The starting design is an 86-residue helical minibinder that lies against a Mur ligase C-terminal domain-containing protein from Bacillota, mainly through its second and third helices. All structures and changes in binding described here are computational predictions, not experimental observations.

The target sequence, possibly a single domain of the protein: MQKFFGRLEPVPNKLDLNILLDYAHTPSSLKNVLETVTAYAKGRVICAWGVGGDRDTAKRPIMGEISGKFADYTILMSDQVRGEDPEKILREIEAGLKNITKNYEIVIDRKEGIEKAIRMAKKEDTILIPGFRT

The starting binder sequence: MSELTEEEIRLQRELLRLLVEKLKPAIEFVREFLRKVEAGELSEEEYEEKGEKALSAISEVFAAFLRAIRAMRRRDYEQMRNYVEV

Predicted complex (target, then binder):
């Protein structure tokens, strides 16, 4: 995949972990990237993500459902909240996710959410961080 | 690596049962879609819309199988229990 599309971009690291960034920020794009990653992953797919504030809120529970259906574990974490309560955003995503799986957690602070994903990952696991922009 | 415990066997059996229950409606949707295609009952728009839904239904079942297989292979009982309890 060519690098100016920002799709499934590996993050270099000294931890011997498979960490992928992706541009996906809509229901259809999140579904497409998760379908691809889960089909090729040898281990778990840990999806760490959130959405920005003051945008189309109807997509929030839909994207939660998608994450639950296609990731082995979901970490819901803050993104650019733009004045909206970050916990409210994550609870709206959770409203869809909780109907699909219990294999998730909410870590409001984005840095801590990413750190949790790294700490829980084992060899062959893939950490996917969608919504990444360059 | 030891033999499976009675609890492990129960969880694996229940998880597989839930996967079969997801498979049934997906198959029914695909069969109905194909029937309508053969009968010429779909407009071009309906063909694209229902075709997309059929592919999505298959994709969701496939993902569920992959997640279940990964949990069973890892013998991750908490993850398996979480799938069964939802």
């Amino acid at each position: 995949m060519q690098k100016f599309f920002g799709r499934l971009e590996p993050v270099p690291n000294k931890l011997d972990l498979n960490i992928l960034l992706d541009y996906a920020h809509t229901p259809s794009s999140l579904k497409n990237v998760l379908e691809t990653v889960t089909a090729y992953a040898k281990g778990r797919v840990i999806c760490a993500w959130g959405v920005g504030g003051d945008r189309d809120t109807a997509k929030r529970p839909i994207m939660g459902e998608i994450s639950g259906k296609f990731a082995d574990y979901t970490i819901l974490m803050s993104d650019q909240v733009r004045g909206e309560d970050p916990e409210k955003i994550l609870r709206e995503i959770e409203a869809g996710l909780k109907n699909i799986t219990k294999n998730y957690e909410i870590v409001i602070d984005r840095k801590e959410g990413i750190e949790k994903a790294i700490r829980m990952a084992k060899k062959e696991d893939t950490i996917l961080i969608p919504g990444f922009r360059t | 690596m030891s033999e499976l415990t009675e609890e492990e066997i129960r969880l694996q059996r229940e998880l597989l049962r839930l996967l079969v229950e997801k498979l049934k409606p997906a198959i029914e949707f695909v069969r109905e879609f194909l029937r309508k295609v053969e009968a010429g009952e779909l407009s071009e728009e309906e063909y694209e819309e229902k075709g997309e839904k059929a592919l999505s239904a298959i994709s969701e079942v496939f993902a569920a199988f992959l997640r279940a297989i990964r949990a069973m292979r890892r013998r991750d009982y908490e993850q398996m229990r979480n799938y069964v309890e939802v």

Along binder helix 2, S59 hydrogen-bonds to target E35, E60 forms a salt bridge with target K69, and A63 and L66 rest against target F70 and T38, respectively. Binder R67 and R70 both hydrogen-bond to the target backbone and touch target D72, while binder R74 lies near target R44 and K122. From helix 3 and the tail, binder Q79, N82, Y83, E85 and V86 cover target D72 and the stretch from I100 to N103.

Each mutant is made from, and compared with, the best design so far, called the template.

## Mutant 1: position 10

Swapping R to K at position 10 leaves the ranking essentially unchanged. Neither side chain makes a lasting contact with the target from this site in helix 1, and both are positively charged. The starting design remains the template.

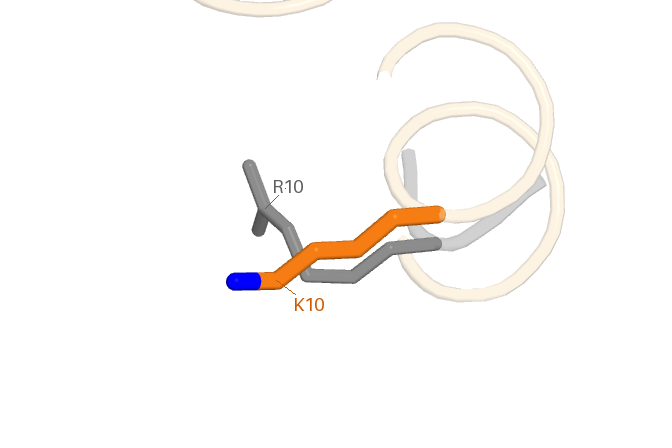
R to K at position 10, with the old side chain in gray and the new in orange; target residues, blue in the close-ups, are too distant to appear here. Each close-up shows one of several predicted models, with close polar atoms joined by dashes; the discussion ignores those that don't recur across predictions.

## Mutant 2: position 74

The swap of R to Y at position 74 is predicted to boost binding. The arginine in helix 2 holds a positive charge close to two others, target R44 and K122. Tyrosine instead rests against both and hydrogen-bonds to target D125. Target R44 also gains binder partners: a contact with R70, a salt bridge with D76 and a hydrogen bond with Q79. Removing the repulsion probably lets this part of the binder settle against the target. This mutant becomes the template.

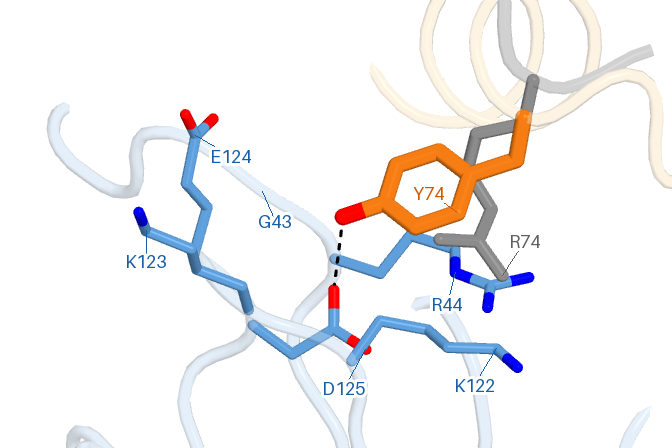
R to Y at position 74, with target R44, K122, E124 and D125.

## Mutant 3: position 66

With L to I at position 66, the design ranks far lower. The leucine in helix 2 only grazes target T38 and A39, yet the mutant cannot be placed reliably on the target. Such light contacts do not explain so large an effect, although isoleucine branches nearer the backbone and may fit this helical site less well. L66 stays.

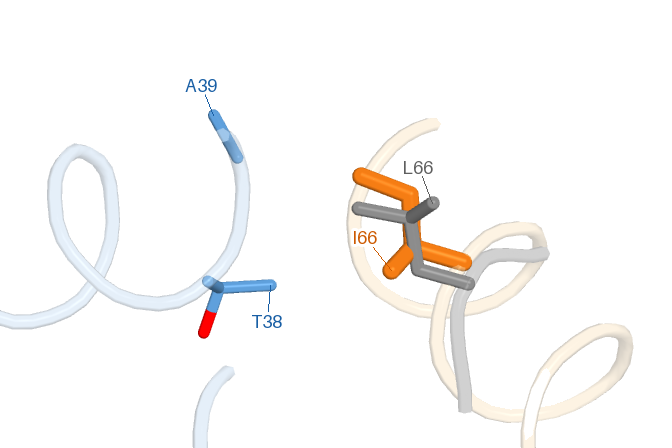
L to I at position 66, beside target T38 and A39.

## Mutant 4: position 59

A mutant carrying S to K at position 59 ranks about level with the template. The serine's hydrogen bond to target E35 gives way to a salt bridge with the same residue. Elsewhere, binder K22, R70 and Q79 gain hydrogen bonds, while E60, R67 and R70 give up contacts with target F70, K69 and T38, respectively. Gains and losses appear to cancel, and the swap is not carried forward.

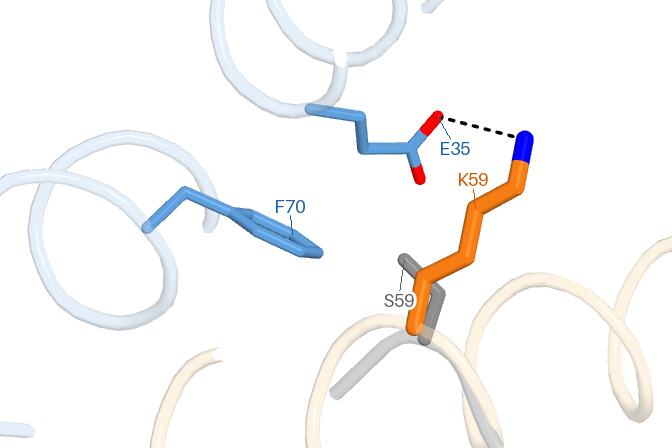
S to K at position 59, near target E35 and F70.

## Mutant 5: positions 74 and 86

Together, Y to R at position 74 and V to E at position 86 are predicted to diminish binding sharply, and no dependable complex emerges. The first swap returns a positive charge to the vicinity of target R44 and K122. The second puts an acid where the terminal valine nestles against target I100, T101 and K102. Both could plausibly contribute, and neither is kept.

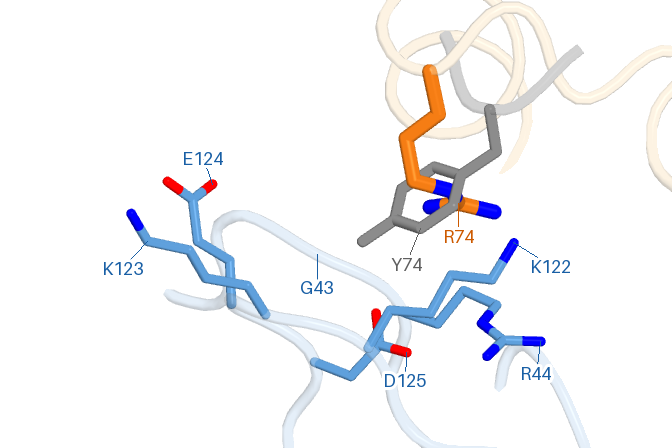
Y to R at position 74, with target R44, K122 and D125.

## Mutant 6: position 74

Changing Y to H at position 74 ranks far lower and leaves the binding arrangement uncertain. Histidine is aromatic but shorter than tyrosine, so it may neither cover target R44 and K122 nor reach target D125 for a hydrogen bond. A ring alone seems insufficient, and the template retains Y74.

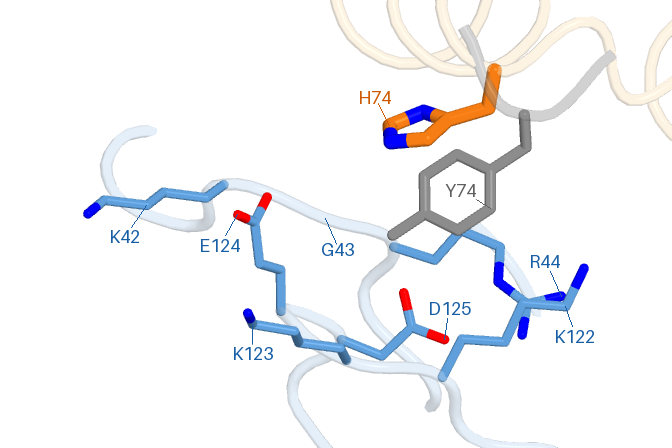
Y to H at position 74, among target K42, R44, K122 and D125.

## Mutant 7: position 86

The swap of V to A at position 86 is predicted to diminish binding greatly. Valine lies against target I100, T101 and K102, whereas with alanine the binder finds no well-defined position. Alanine is also nonpolar but lacks valine's branches, which suggests that the tail needs hydrophobic bulk to hold this patch. V86 is retained.

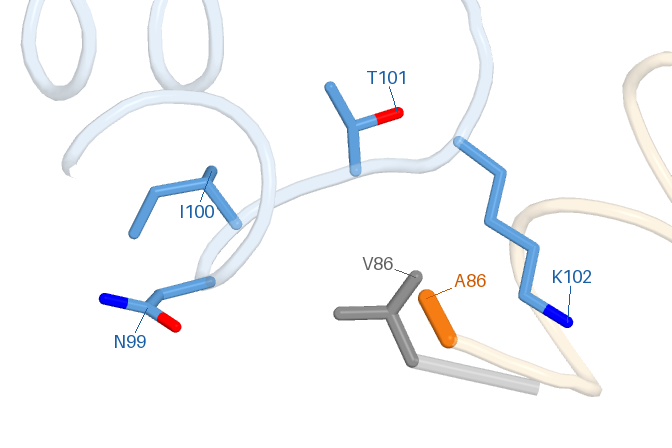
V to A at position 86, against target N99, I100, T101 and K102.

## Mutant 8: positions 11 and 63

The mutant combining L to I at position 11 with A to F at position 63 ranks higher. Position 11, in helix 1, has no persistent target contact before or after. At position 63, alanine touches only target F70, while phenylalanine also reaches target E35, T38 and A39, bridging two helices. This broader packing is the likelier cause, although neither swap is tested alone.

Binder K22 also gains a hydrogen bond to the backbone of target I100, but this and the other surrounding shifts match those of mutant 4, which brings no benefit. Both swaps join Y74 in the template.

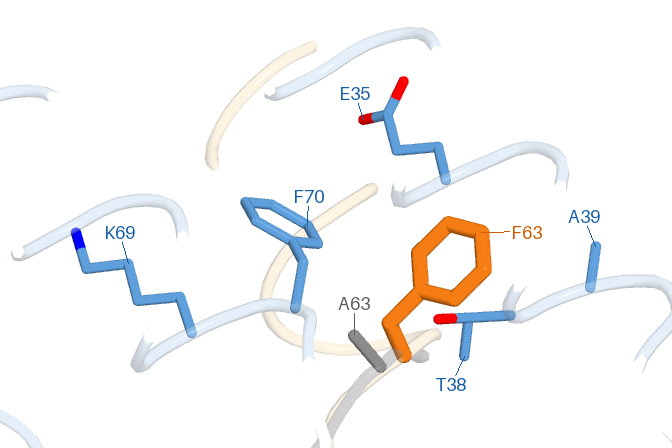
A to F at position 63, with target E35, T38, A39 and F70.

## Mutant 9: positions 59 and 83

With S to W at position 59 and Y to G at position 83, the design ranks far lower and has no trustworthy placement. Tryptophan may crowd the site where serine hydrogen-bonds to target E35. Glycine removes the ring that now leans on target I100, and it may also loosen helix 3. The two effects cannot be separated, and both swaps are dropped.

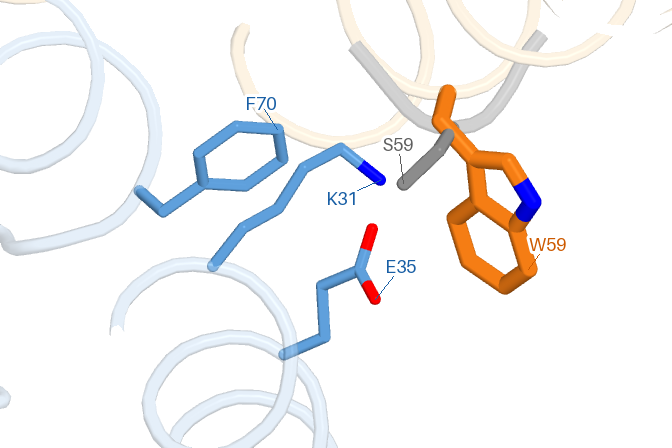
S to W at position 59, overlaid on the template's pose, with target K31, E35 and F70.

## Mutant 10: position 67

Swapping R to I at position 67 is predicted to diminish binding steeply. The arginine extends from helix 2 to hydrogen-bond with the backbone of target K69 and lie against the acidic target D72. Isoleucine's side chain offers neither a hydrogen-bond donor nor a positive charge, which probably explains why no clear binding mode remains. R67 stays.

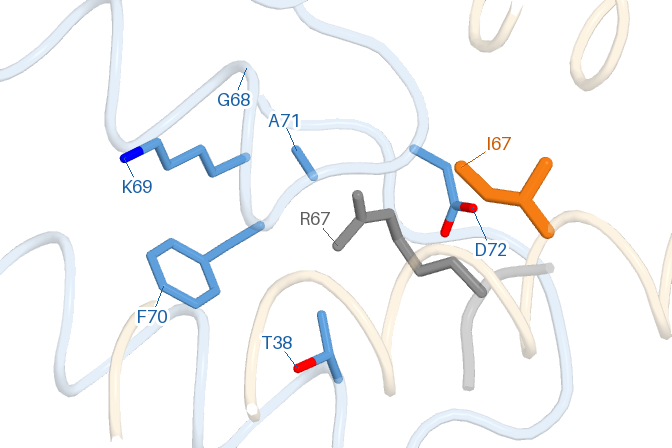
R to I at position 67, near target K69, F70 and D72.

## Mutant 11: position 56

The mutant with S to E at position 56 ranks far lower, and its position on the target is unresolved. The serine in helix 2 only brushes target K31. A glutamate might be expected to pair with that lysine, so the contacts do not account for the result. The template keeps S56.

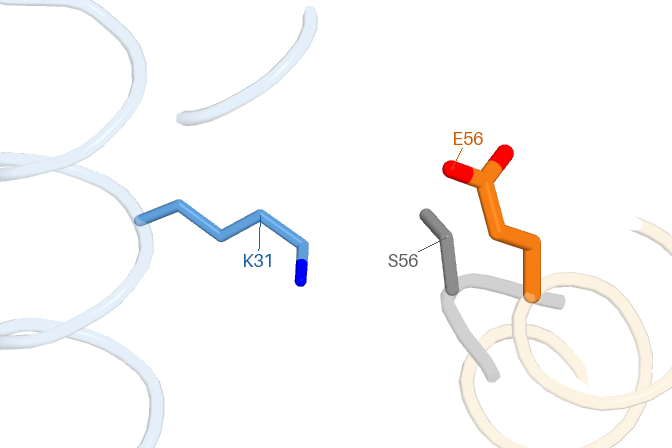
S to E at position 56, beside target K31.

## Mutant 12: positions 22 and 82

Pairing K to V at position 22 with N to S at position 82 is predicted to diminish binding greatly, leaving no convincing complex. In the template, binder K22 hydrogen-bonds to the backbone of target I100, while binder N82 bonds to target N103 and, through its own backbone, to target T101 and K102. Valine cannot replace the lysine's bond, and serine may be too short to stand in for asparagine. Either loss could matter, and neither swap is adopted.

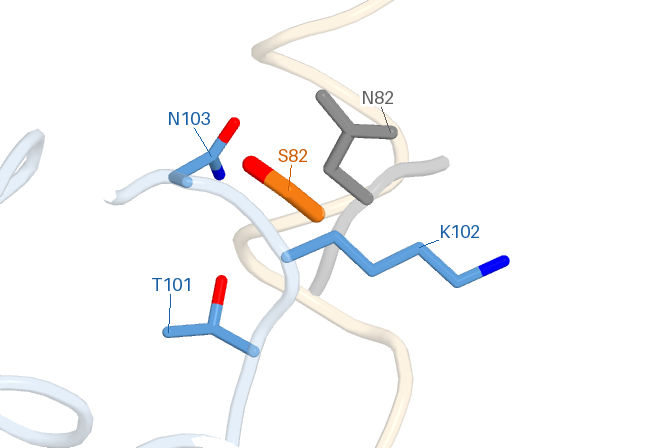
N to S at position 82, overlaid on the template's pose, with target T101, K102 and N103.

## Mutant 13: position 26

With A to K at position 26, the design ranks far lower. Neither residue steadily touches the target from this site in helix 1, but contacts shift elsewhere. Binder K22, Q79 and N82 lose hydrogen bonds to target I100, D72 and T101, while binder R70, Y74 and D76 gain contacts with target G43, K122 and R44. The longer side chain may disturb how the binder's helices sit together, though the contacts alone do not explain the size of the drop. A26 is kept.

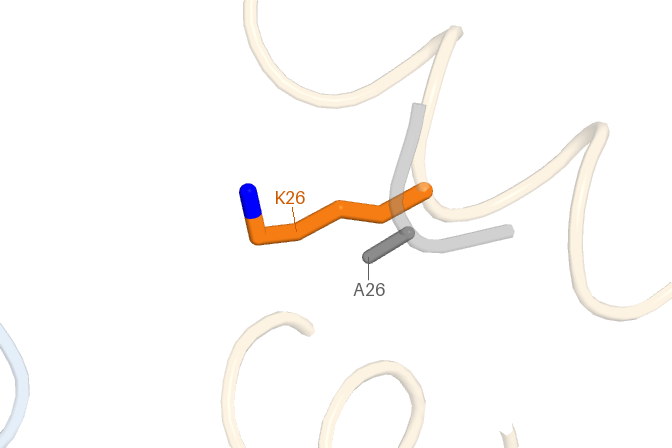
A to K at position 26, with no target residue near enough to be shown.

## Mutant 14: positions 70 and 86

The combination of R to E at position 70 and V to A at position 86 ranks far lower and cannot be positioned with any certainty. Binder R70 donates hydrogen bonds to the backbone of target T38 and A41, which a glutamate side chain cannot do. However, trimming V86, here lying along target N99 to K102, is already very costly in mutant 7, so the share due to the charge reversal is unknown. The template is unchanged.

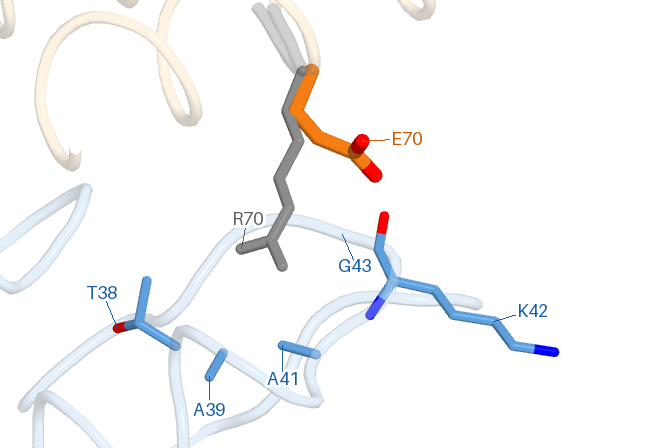
R to E at position 70, overlaid on the template's pose, with target T38, A41 and G43.

## Mutant 15: position 66

Changing L to R at position 66 is predicted to diminish binding severely. Leucine sits against target T38, whereas the arginine mutant has no settled orientation. A long, charged side chain may be hard to accommodate here. Taken with the isoleucine result, this suggests that both the shape and the nonpolar character of leucine matter, and L66 stays.

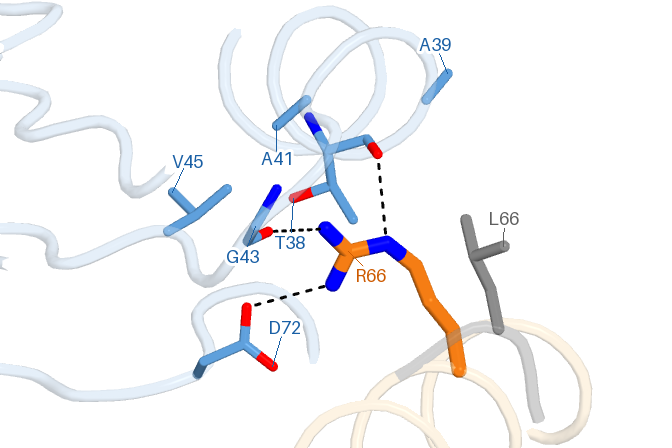
L to R at position 66, among target T38, A39, V45 and D72.

## Mutant 16: position 83

A mutant with Y to T at position 83 ranks far lower and yields no reliable complex. Threonine is probably too small to replace the ring's contact with target I100. This agrees with mutant 9, where the ring is also removed, and the template retains Y83.

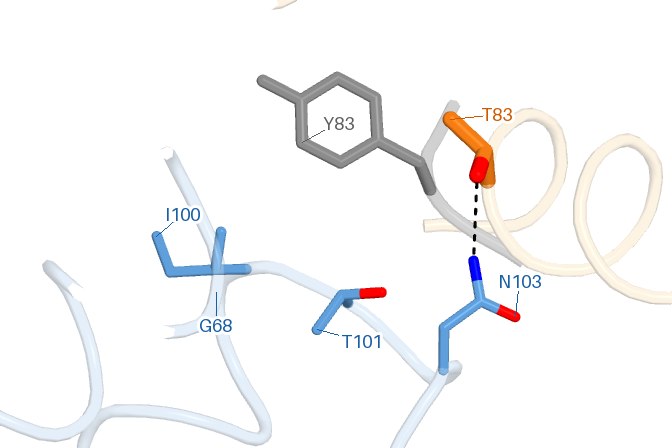
Y to T at position 83, with target G68, I100, T101 and N103.

## Mutant 17: position 82

The swap of N to D at position 82 is predicted to diminish binding sharply, and the binder's placement becomes doubtful. Aspartate has nearly the shape of asparagine but replaces the neutral amide with a charged group that cannot donate a hydrogen bond. The bond to target N103 may depend on that donor, and the nearby positive charge of target K102 evidently does not compensate. N82 is kept.

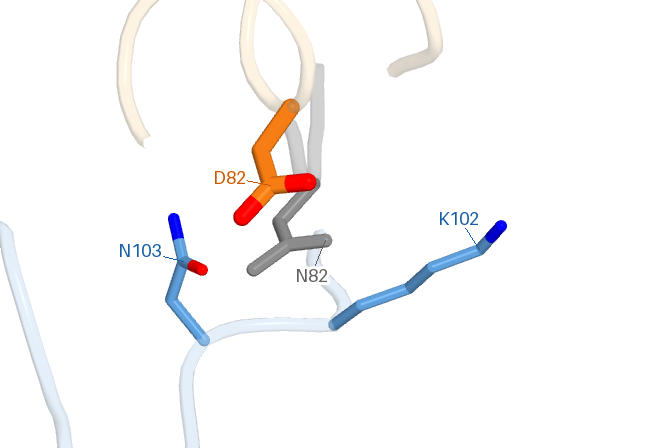
N to D at position 82, beside target K102 and N103.

## Mutant 18: position 82

With N to L at position 82, the design ranks far lower and lacks a clear binding mode. Leucine is similar in size and could in principle rest against target K102 and N103, but its side chain forms no hydrogen bonds. Alongside the serine and aspartate mutants, this points to a need for the amide itself. The swap is discarded.

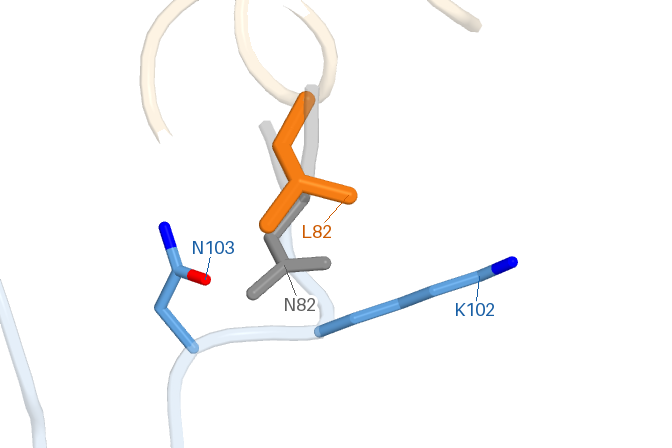
N to L at position 82, beside target K102 and N103.

## Mutant 19: position 79

Swapping Q to G at position 79 ranks higher. The glutamine in helix 3 touches target R44 and hydrogen-bonds to target D72. Glycine gives up these contacts and keeps only the bond from its backbone to target N103, while binder N82 loses its backbone bond to target T101. Lost contacts do not explain an improvement, though removing the side chain may ease crowding or let the backbone adjust. The swap enters the template.

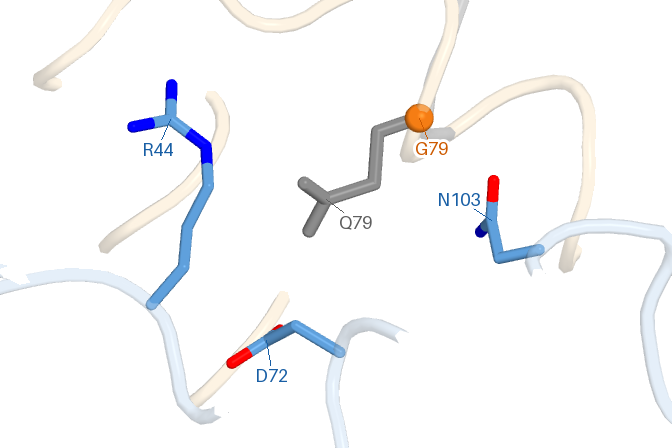
Q to G at position 79, with target R44, D72 and N103.

## The resulting design and the target's preferences

The best design overall is mutant 19, which carries L to I at position 11, A to F at position 63, R to Y at position 74 and Q to G at position 79. It ranks far higher than the starting design, and its interface is predicted with confidence.

Its sequence: MSELTEEEIRIQRELLRLLVEKLKPAIEFVREFLRKVEAGELSEEEYEEKGEKALSAISEVFFAFLRAIRAMRYRDYEGMRNYVEV

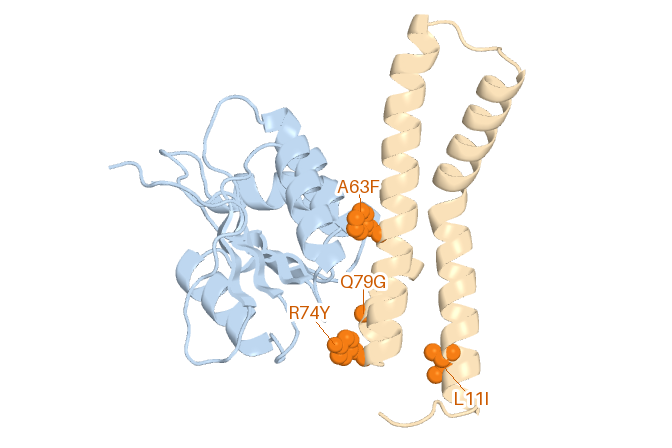
The whole final complex, with the target in pale blue, the binder in pale orange and the side chains that differ from the start as orange spheres.

Along binder helix 2, the predictions favor a nonpolar center flanked by polar contacts. F63, introduced together with I11, spans target E35, T38, A39 and F70, and leucine is preferred at position 66 against target T38. Binder R67 and R70 supply long, positive side chains that bond to the target backbone and form salt bridges with target D72, while binder S59 and E60 pair with target E35 and K69. Position 74 favors tyrosine, which in the final model hydrogen-bonds to target E124 and the backbone of target K42.

At the patch from target N99 to N103, the predictions favor an amide at binder position 82, a large ring such as tyrosine at 83 and valine's hydrophobic bulk at 86, with binder K22 reaching the backbone of target I100. Position 79 needs no side chain to keep its bond to target N103.

The predictions argue against arginine or histidine at binder position 74, isoleucine or arginine at 66, smaller side chains at 83 or 86, and the loss of R67 or the N82 amide. They also disfavor glutamate at 56 and lysine at 26, where the small original residues are preferred despite making little or no contact with the target.